# Editing a minibinder against a Burkholderia metallica DUF6678 protein

The binder covered a patch of the target made of one helix face, the loop and strand that followed it, and nearby loops, mixing hydrophobic side chains with exposed acids. The target was a DUF6678 family protein from Burkholderia metallica, or possibly one domain of it, and the binder had 83 residues. All structures and binding outcomes here were predicted, with no experiment behind them.

Target sequence: MADALPRGIDKAKIRSQAQKKFAGSLANDTKWNELISFMRGLDGWRPSYRSKWINGHVSGWDVEWFYHLPFPFVGVEWMDLGLREQASVRHEVIDHSTLVLSKLAEIGFEFEVRGDVARIWGYAPKSYEDFPRDDFSGA

Starting binder: SIEFPERVKDIIAKRILELARKLRKTTDPERRKVLKARIRNRARIVYGSLEKLEEYIRRYAKRKNLTPEELEDVKTLIEMIKE

The two are predicted to dock like this:
Amino acid sequence: MADALPRGIDKAKIRSQAQKKFAGSLANDTKWNELISFMRGLDGWRPSYRSKWINGHVSGWDVEWFYHLPFPFVGVEWMDLGLREQASVRHEVIDHSTLVLSKLAEIGFEFEVRGDVARIWGYAPKSYEDFPRDDFSGA
Amino acid sequence: SIEFPERVKDIIAKRILELARKLRKTTDPERRKVLKARIRNRARIVYGSLEKLEEYIRRYAKRKNLTPEELEDVKTLIEMIKE
């Protein structure tokens, strides 16, 4: 699942590169698997997501939680989740923050919230200057 | 704002005390800054402020049967908040 290896991916090399760049892991395959299982089990709505890889690449937003996930998750620096649903019936915005954020806390993720986006951290930076505080400008 | 269930606040309180324990045992200035930032972030998100975290932790400590080491973690956390 979270530890799946697409063809041509060297997981040990990714792990080595992350150890050089970051102070330590804030997530592991168990935490990512719990998140994926929770999201796959939701009915009617799932958060949108995007991810940043340890090589600096940032994905576009996606809503598909089965085949488009950023495997292997050991390469994910952070993942963003959209917390609000635009309900087609009644044209209401539904805020799922309590549901989603409570689950993130239960799993044990380090996360931050800016507006309707939660950022889940895969790795901690080596220096304070790189660690998020109020650097989510516009939150 | 987000209101978390008490069960979730207790889970996060325990993890904040684990961070305080690491902070007490860590001498590297840069790693200490990161640990403090992690505590401040959780305080803001889950409790609203460092002041509200301190209030919650004091009630948590009265409610839970903490070990002497865990009480030292509480002391470390409160000292960090007052910096």

The binder's opening loop and first helix lay along the target helix from S97 to E106, while its second helix crossed target E110 and F111. Each trial edited the binder and was compared with the parent sequence, the best design up to that point.

## Trial 1: V8T+I12V+R15H

These three edits to the first helix were expected to help greatly. T8 kept valine's contact with target S102, and its hydroxyl added a hydrogen bond to target E106. The smaller V12 still met target A105, and H15 settled against target E106, which arginine had only grazed. Binder R44 also lost its proximity to the like-charged target R114. The credit could not be divided, and all three edits were carried forward.

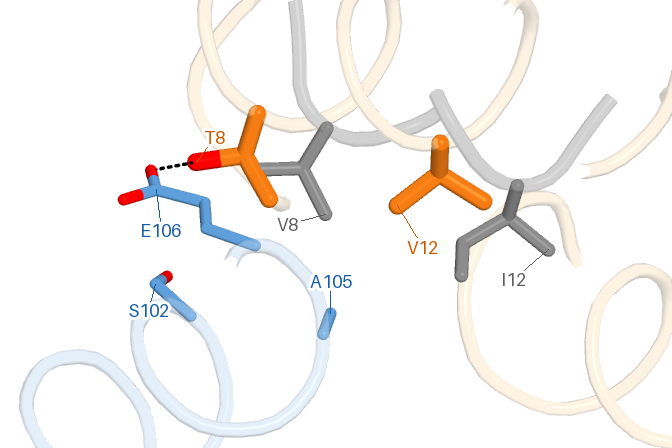
V8T and I12V beside target S102, A105 and E106, with old side chains gray, new ones orange and target residues blue. Dashes in these pictures mark polar contacts in a single prediction; a bond that most other predictions lack is treated as absent in the text.

## Trial 2: I2M+T8V+R42Y

This combination was expected to hurt badly. V8 had no hydroxyl to offer target E106. In the second helix, Y42 hydrogen-bonded to target E110 and the F109 backbone, but gave up arginine's salt bridge to E110. M2, in the opening loop, traded target T98 for S97. The new contacts apparently did not repay the lost polar ones, and the parent sequence stayed.

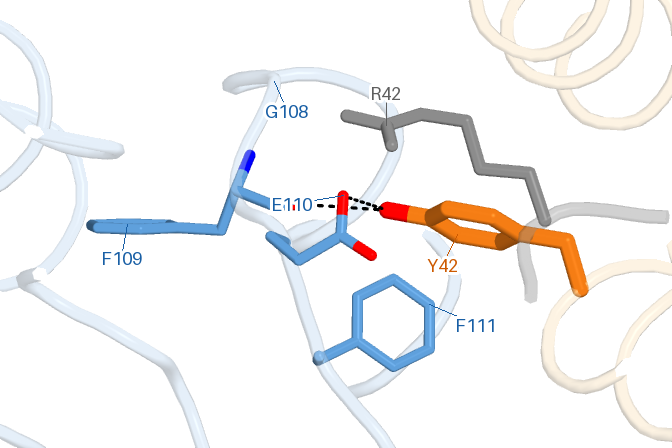
R42Y with target G108, F109, E110 and F111.

## Trial 3: I2A+R7H+I11H

Together these were expected to hurt severely, and the variant could not be placed reliably on the target. In the parent sequence, binder I2 had touched target T98 and L101, R7 had formed a salt bridge with target E106, and I11 had rested against that glutamate. Histidine is shorter than arginine and mostly neutral, so it was probably a poor stand-in at position 7.

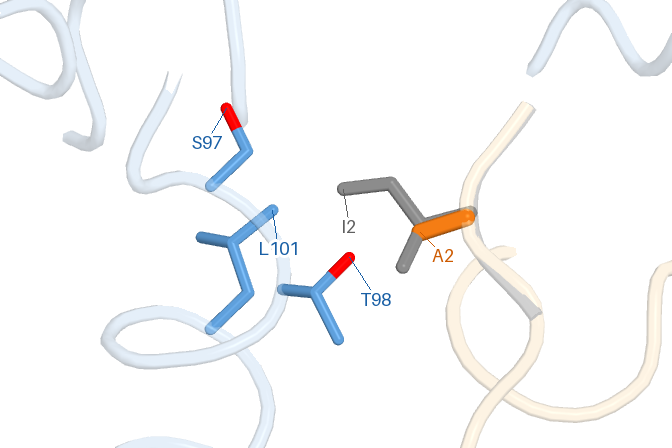
I2A near target S97, T98 and L101.

## Trial 4: E30Y+A37D+R38A

Editing these second-helix positions was expected to hurt a great deal, and no dependable binding arrangement emerged. Binder E30 and A37 had made no lasting contact in the parent sequence, whereas R38 had formed a salt bridge with target E110. Removing that charge while adding an acid next door plausibly suited this surface poorly.

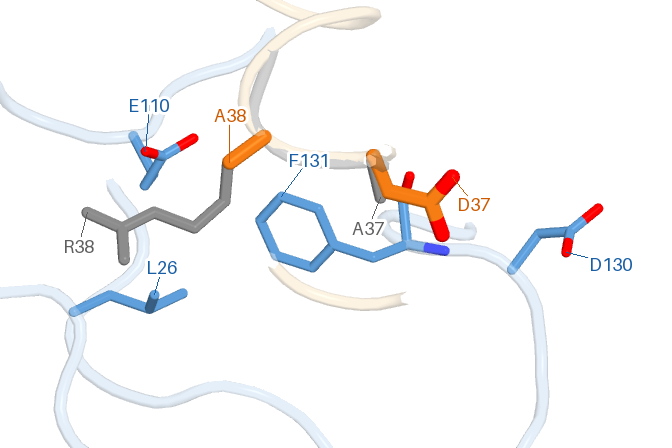
R38A and A37D laid onto the earlier design's pose, with target L26, E110, D130 and F131.

## Trial 5: E3R

E3R was expected to help, and it entered the parent sequence. Both glutamate and arginine only brushed target T98 from the binder's opening loop, so direct contacts did not explain the gain. A longer-range attraction to the target's acids was one possibility.

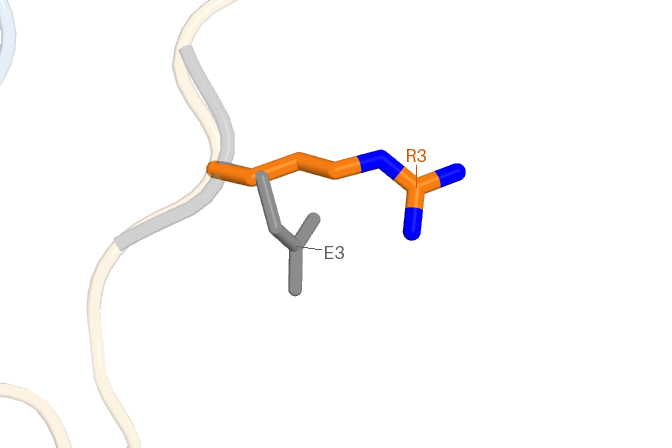
E3R, with no target residue close enough to draw.

## Trial 6: K25E

This charge reversal in the first helix was expected to hurt. Neither residue held a contact with the target, yet the binder shifted, and its R38 moved away from target L26 and K31. The effect seemed indirect, and K25 was retained.

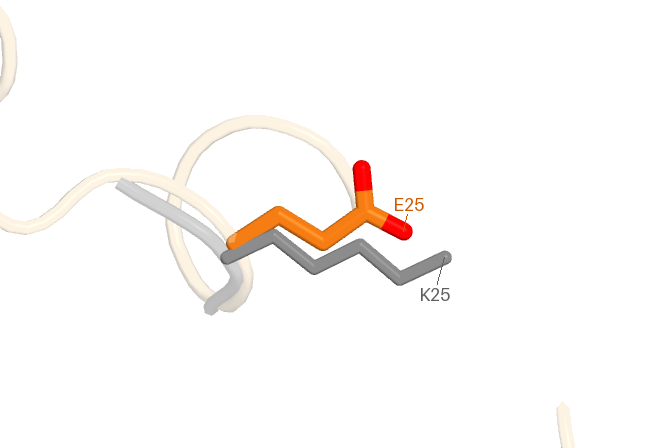
K25E with the old binder laid onto the new pose and no target residue close enough to draw.

## Trial 7: H15R

Restoring the original arginine was expected to hurt. Histidine had lain against target E106, while arginine reached further, touching target I107 and G108 and hydrogen-bonding to the E106 and I107 backbone. Binder R38 meanwhile lost target L26. The extra bonds brought no benefit, perhaps because a long, flexible side chain is costly to hold still. This single edit favored keeping H15.

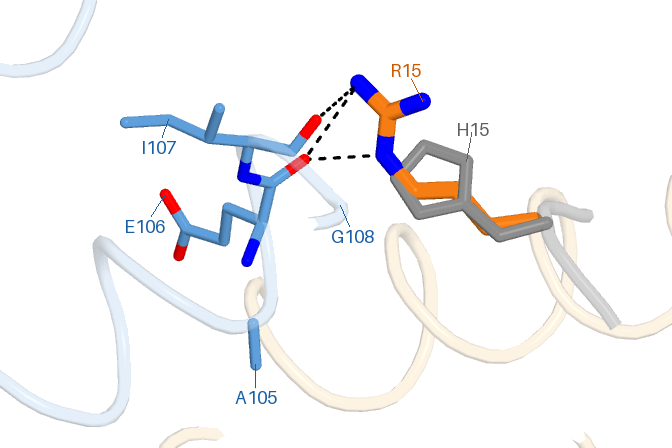
H15R beside target A105, E106, I107 and G108.

## Trial 8: H15V

Valine at the same position was expected to hurt heavily. It lost histidine's contact with target E106 and found no replacement. Taken with the arginine result, this suggested that position 15 needed enough length to reach the target, and that a compact polar ring supplied it best.

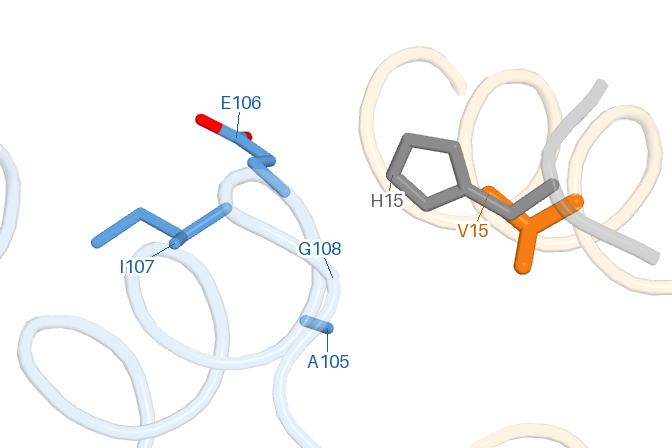
H15V beside target A105, E106, I107 and G108.

## Trial 9: R3E+K14G+V34F

This set was expected to help, and it became the parent sequence. In the second helix, V34 had only skimmed target Y128, while the larger F34 ring reached the hydrophobic target residues L26 and A124. Neither E3 nor G14, in the first helix, engaged the target. The new packing was the likeliest source of the gain, especially as R3E undid a helpful edit, but V34F was never tested alone.

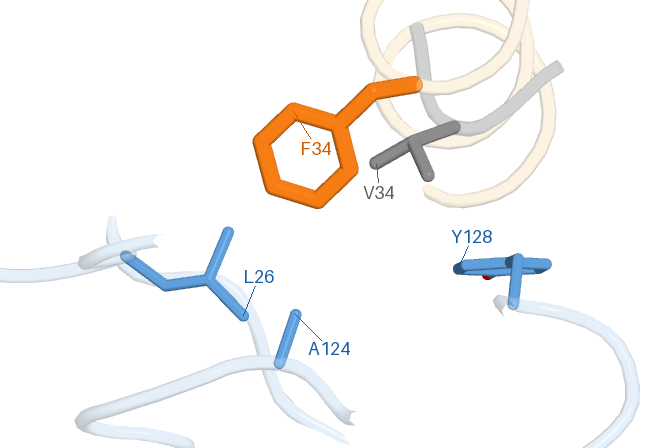
V34F with target L26, A124 and Y128.

## Trial 10: F4W+R42Y+I45V

The three edits were expected to hurt, and were dropped. W4, in the opening loop, kept target L101 but exchanged S102 for T98. Y42 met target F111 in place of the salt bridge to E110, and the shorter V45 moved from target F111 to V113. The binder shifted, gaining contacts around target Y128 but losing the hydrogen bond from its T8 to target E106, apparently a poor exchange.

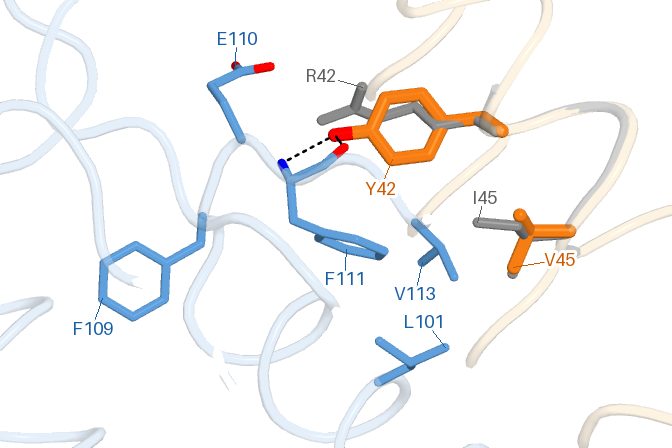
R42Y and I45V with the old binder laid onto the new pose, near target L101, F109, E110, F111 and V113.

## Trial 11: F4L+T8V+I11L

Though chemically modest, these edits were expected to hurt markedly. L4 only grazed target L101 and S102, where phenylalanine had sat firmly. V8 lost the hydrogen bond to target E106, and although L11 still touched that glutamate, binder H15 no longer did. The hold on the target helix seemed to loosen along its length.

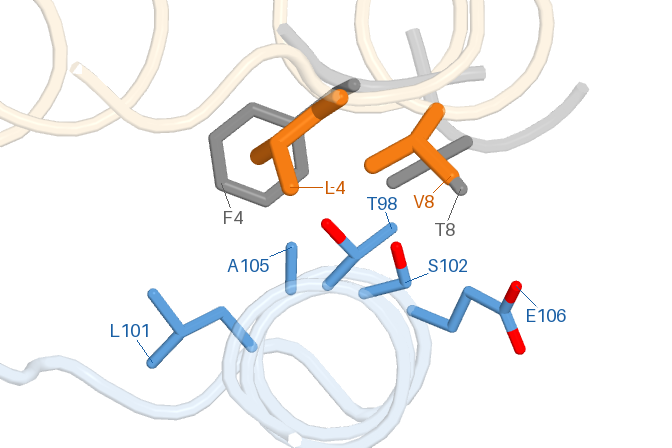
T8V and F4L with target T98, L101, S102, A105 and E106.

## Trial 12: H15R+F34R+I45F

This trio was expected to hurt. R15 replaced histidine's packing with a hydrogen bond to the target E106 backbone, and R34 lost the hydrophobic contact with target L26 and A124. F45 kept target F111 and added V113. Since H15R had already been unfavorable alone, the effect of the other two edits remained uncertain.

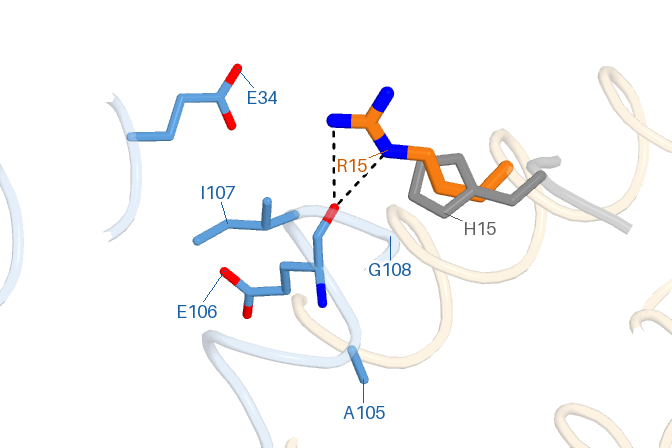
H15R with target E34, A105, E106, I107 and G108.

## Trial 13: R44Q

R44Q, in the second helix, was expected to hurt. Neither side chain made a persistent contact with the target, leaving the result unexplained by the interface. Lost positive charge might have mattered, and R44 stayed.

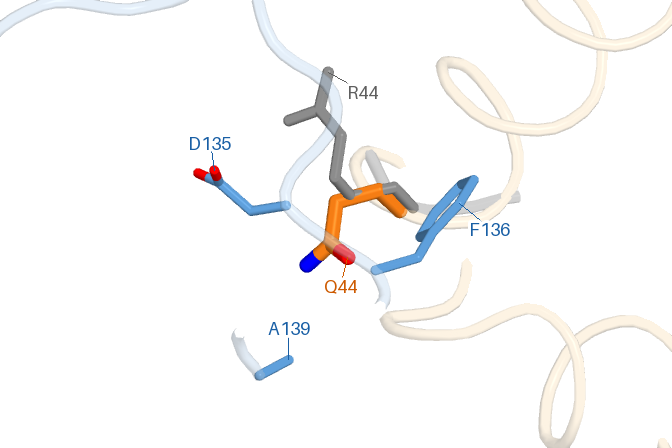
R44Q near target D135, F136 and A139.

## Trial 14: R7K+I11Y+R38N

These edits were expected to hurt sharply, and the variant's position on the target was left unresolved. Binder R7 and I11 had met target E106, and R38 had met target L26 and E110. Lysine preserved a positive charge, but asparagine could not form a salt bridge, and tyrosine may have been too bulky at position 11.

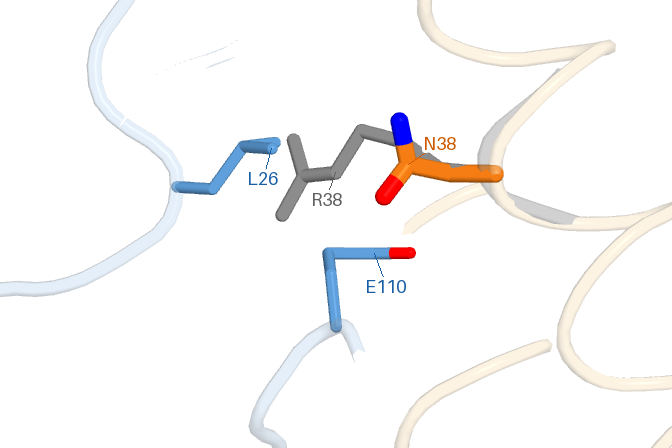
R38N laid onto the earlier design's pose, with target L26 and E110.

## Trial 15: T8V+I11L+I45L

Here the edits were expected to hurt by a wide margin. L11 and L45 kept their respective target partners, E106 and F111. V8, however, lost the hydrogen bond and only skimmed target S102 and A105, while binder H15 again left target E106. A new contact between binder F34 and target F131 evidently did not compensate.

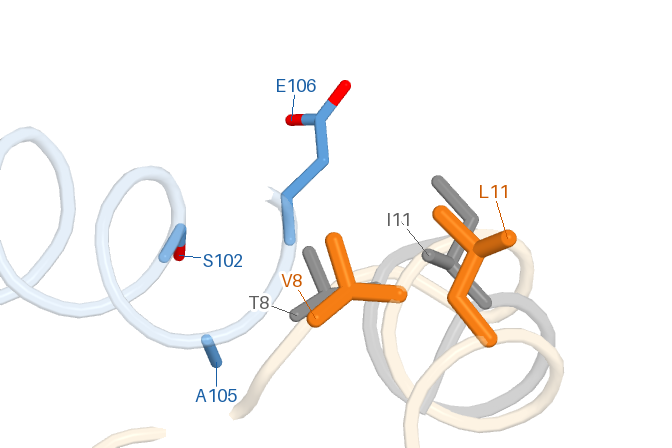
T8V and I11L beside target S102, A105 and E106.

## Trial 16: I11Y+R38Y+R42Y

The three tyrosines were expected to hurt greatly, and gave no trustworthy model of the complex. They replaced binder I11, which had lain against target E106, and both arginines that had formed salt bridges with target E110. Tyrosine can donate a hydrogen bond but carries no positive charge, so lost charge pairing and added bulk were both plausible causes.

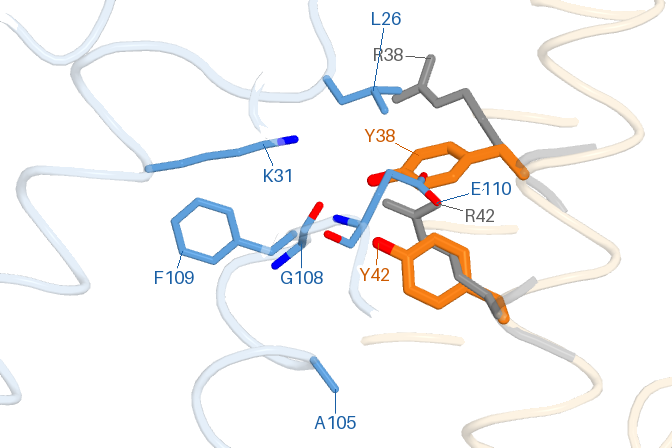
R38Y and R42Y laid onto the earlier design's pose, with target L26, K31, A105, G108, F109 and E110.

## Trial 17: T8V+I11L+H15R

This first-helix combination was expected to hurt severely. V8 and L11 made only glancing contact around target A105 and E106, and threonine's hydrogen bond was gone. R15 bonded to the target backbone from A105 to I107, which apparently could not replace a close fit around the E106 side chain. The parent sequence stayed.

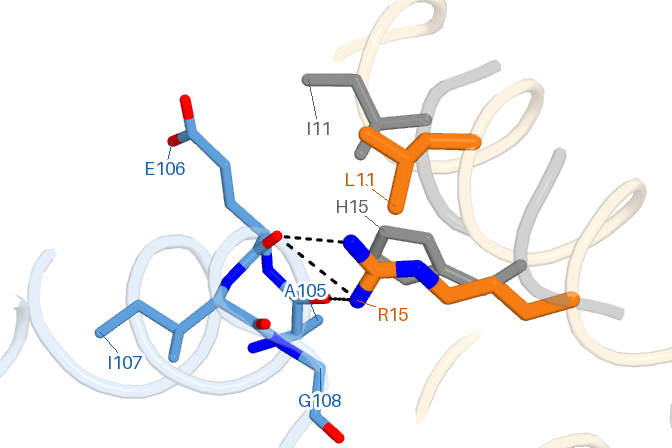
H15R and I11L beside target A105, E106, I107 and G108.

## The resulting design

The best design came from trial 9 and differed from the start by V8T+I12V+K14G+R15H+V34F. Its interface was modelled with confidence, and its predicted binding was far better than the starting binder's.

Final binder: SIEFPERTKDIVAGHILELARKLRKTTDPERRKFLKARIRNRARIVYGSLEKLEEYIRRYAKRKNLTPEELEDVKTLIEMIKE

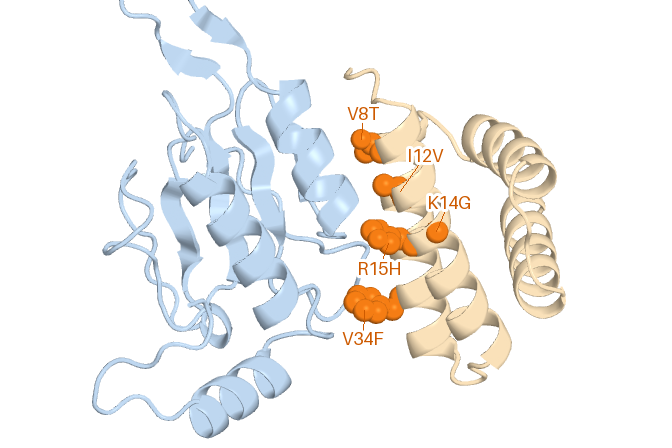
The whole final complex, with the target pale blue, the binder pale orange and side chains that differ from the start as orange spheres.

## What this target wants from a binder

The predictions favored a binder built around two target glutamates. Target E106 was surrounded by a positive charge from binder R7, a hydroxyl from T8, a branched hydrophobic side chain from I11 and the ring of H15. Target E110 was paired with binder R38 and R42 and hydrogen-bonded to N41, with R42 and N41 also bonding to nearby target backbone.

Hydrophobic contacts flanked these polar centers: binder F4 on target L101, V12 on A105, I45 on F111, and F34 on L26 and A124.

The predictions disfavored arginine or valine at binder position 15, as well as K25E and R44Q outside the direct interface. Every variant that replaced R7, T8, I11, R38 or R42 also fared worse, although those edits always came in groups, so their individual costs were unknown. Extra contacts alone were a poor guide, and the favored designs preserved the fit around both glutamates.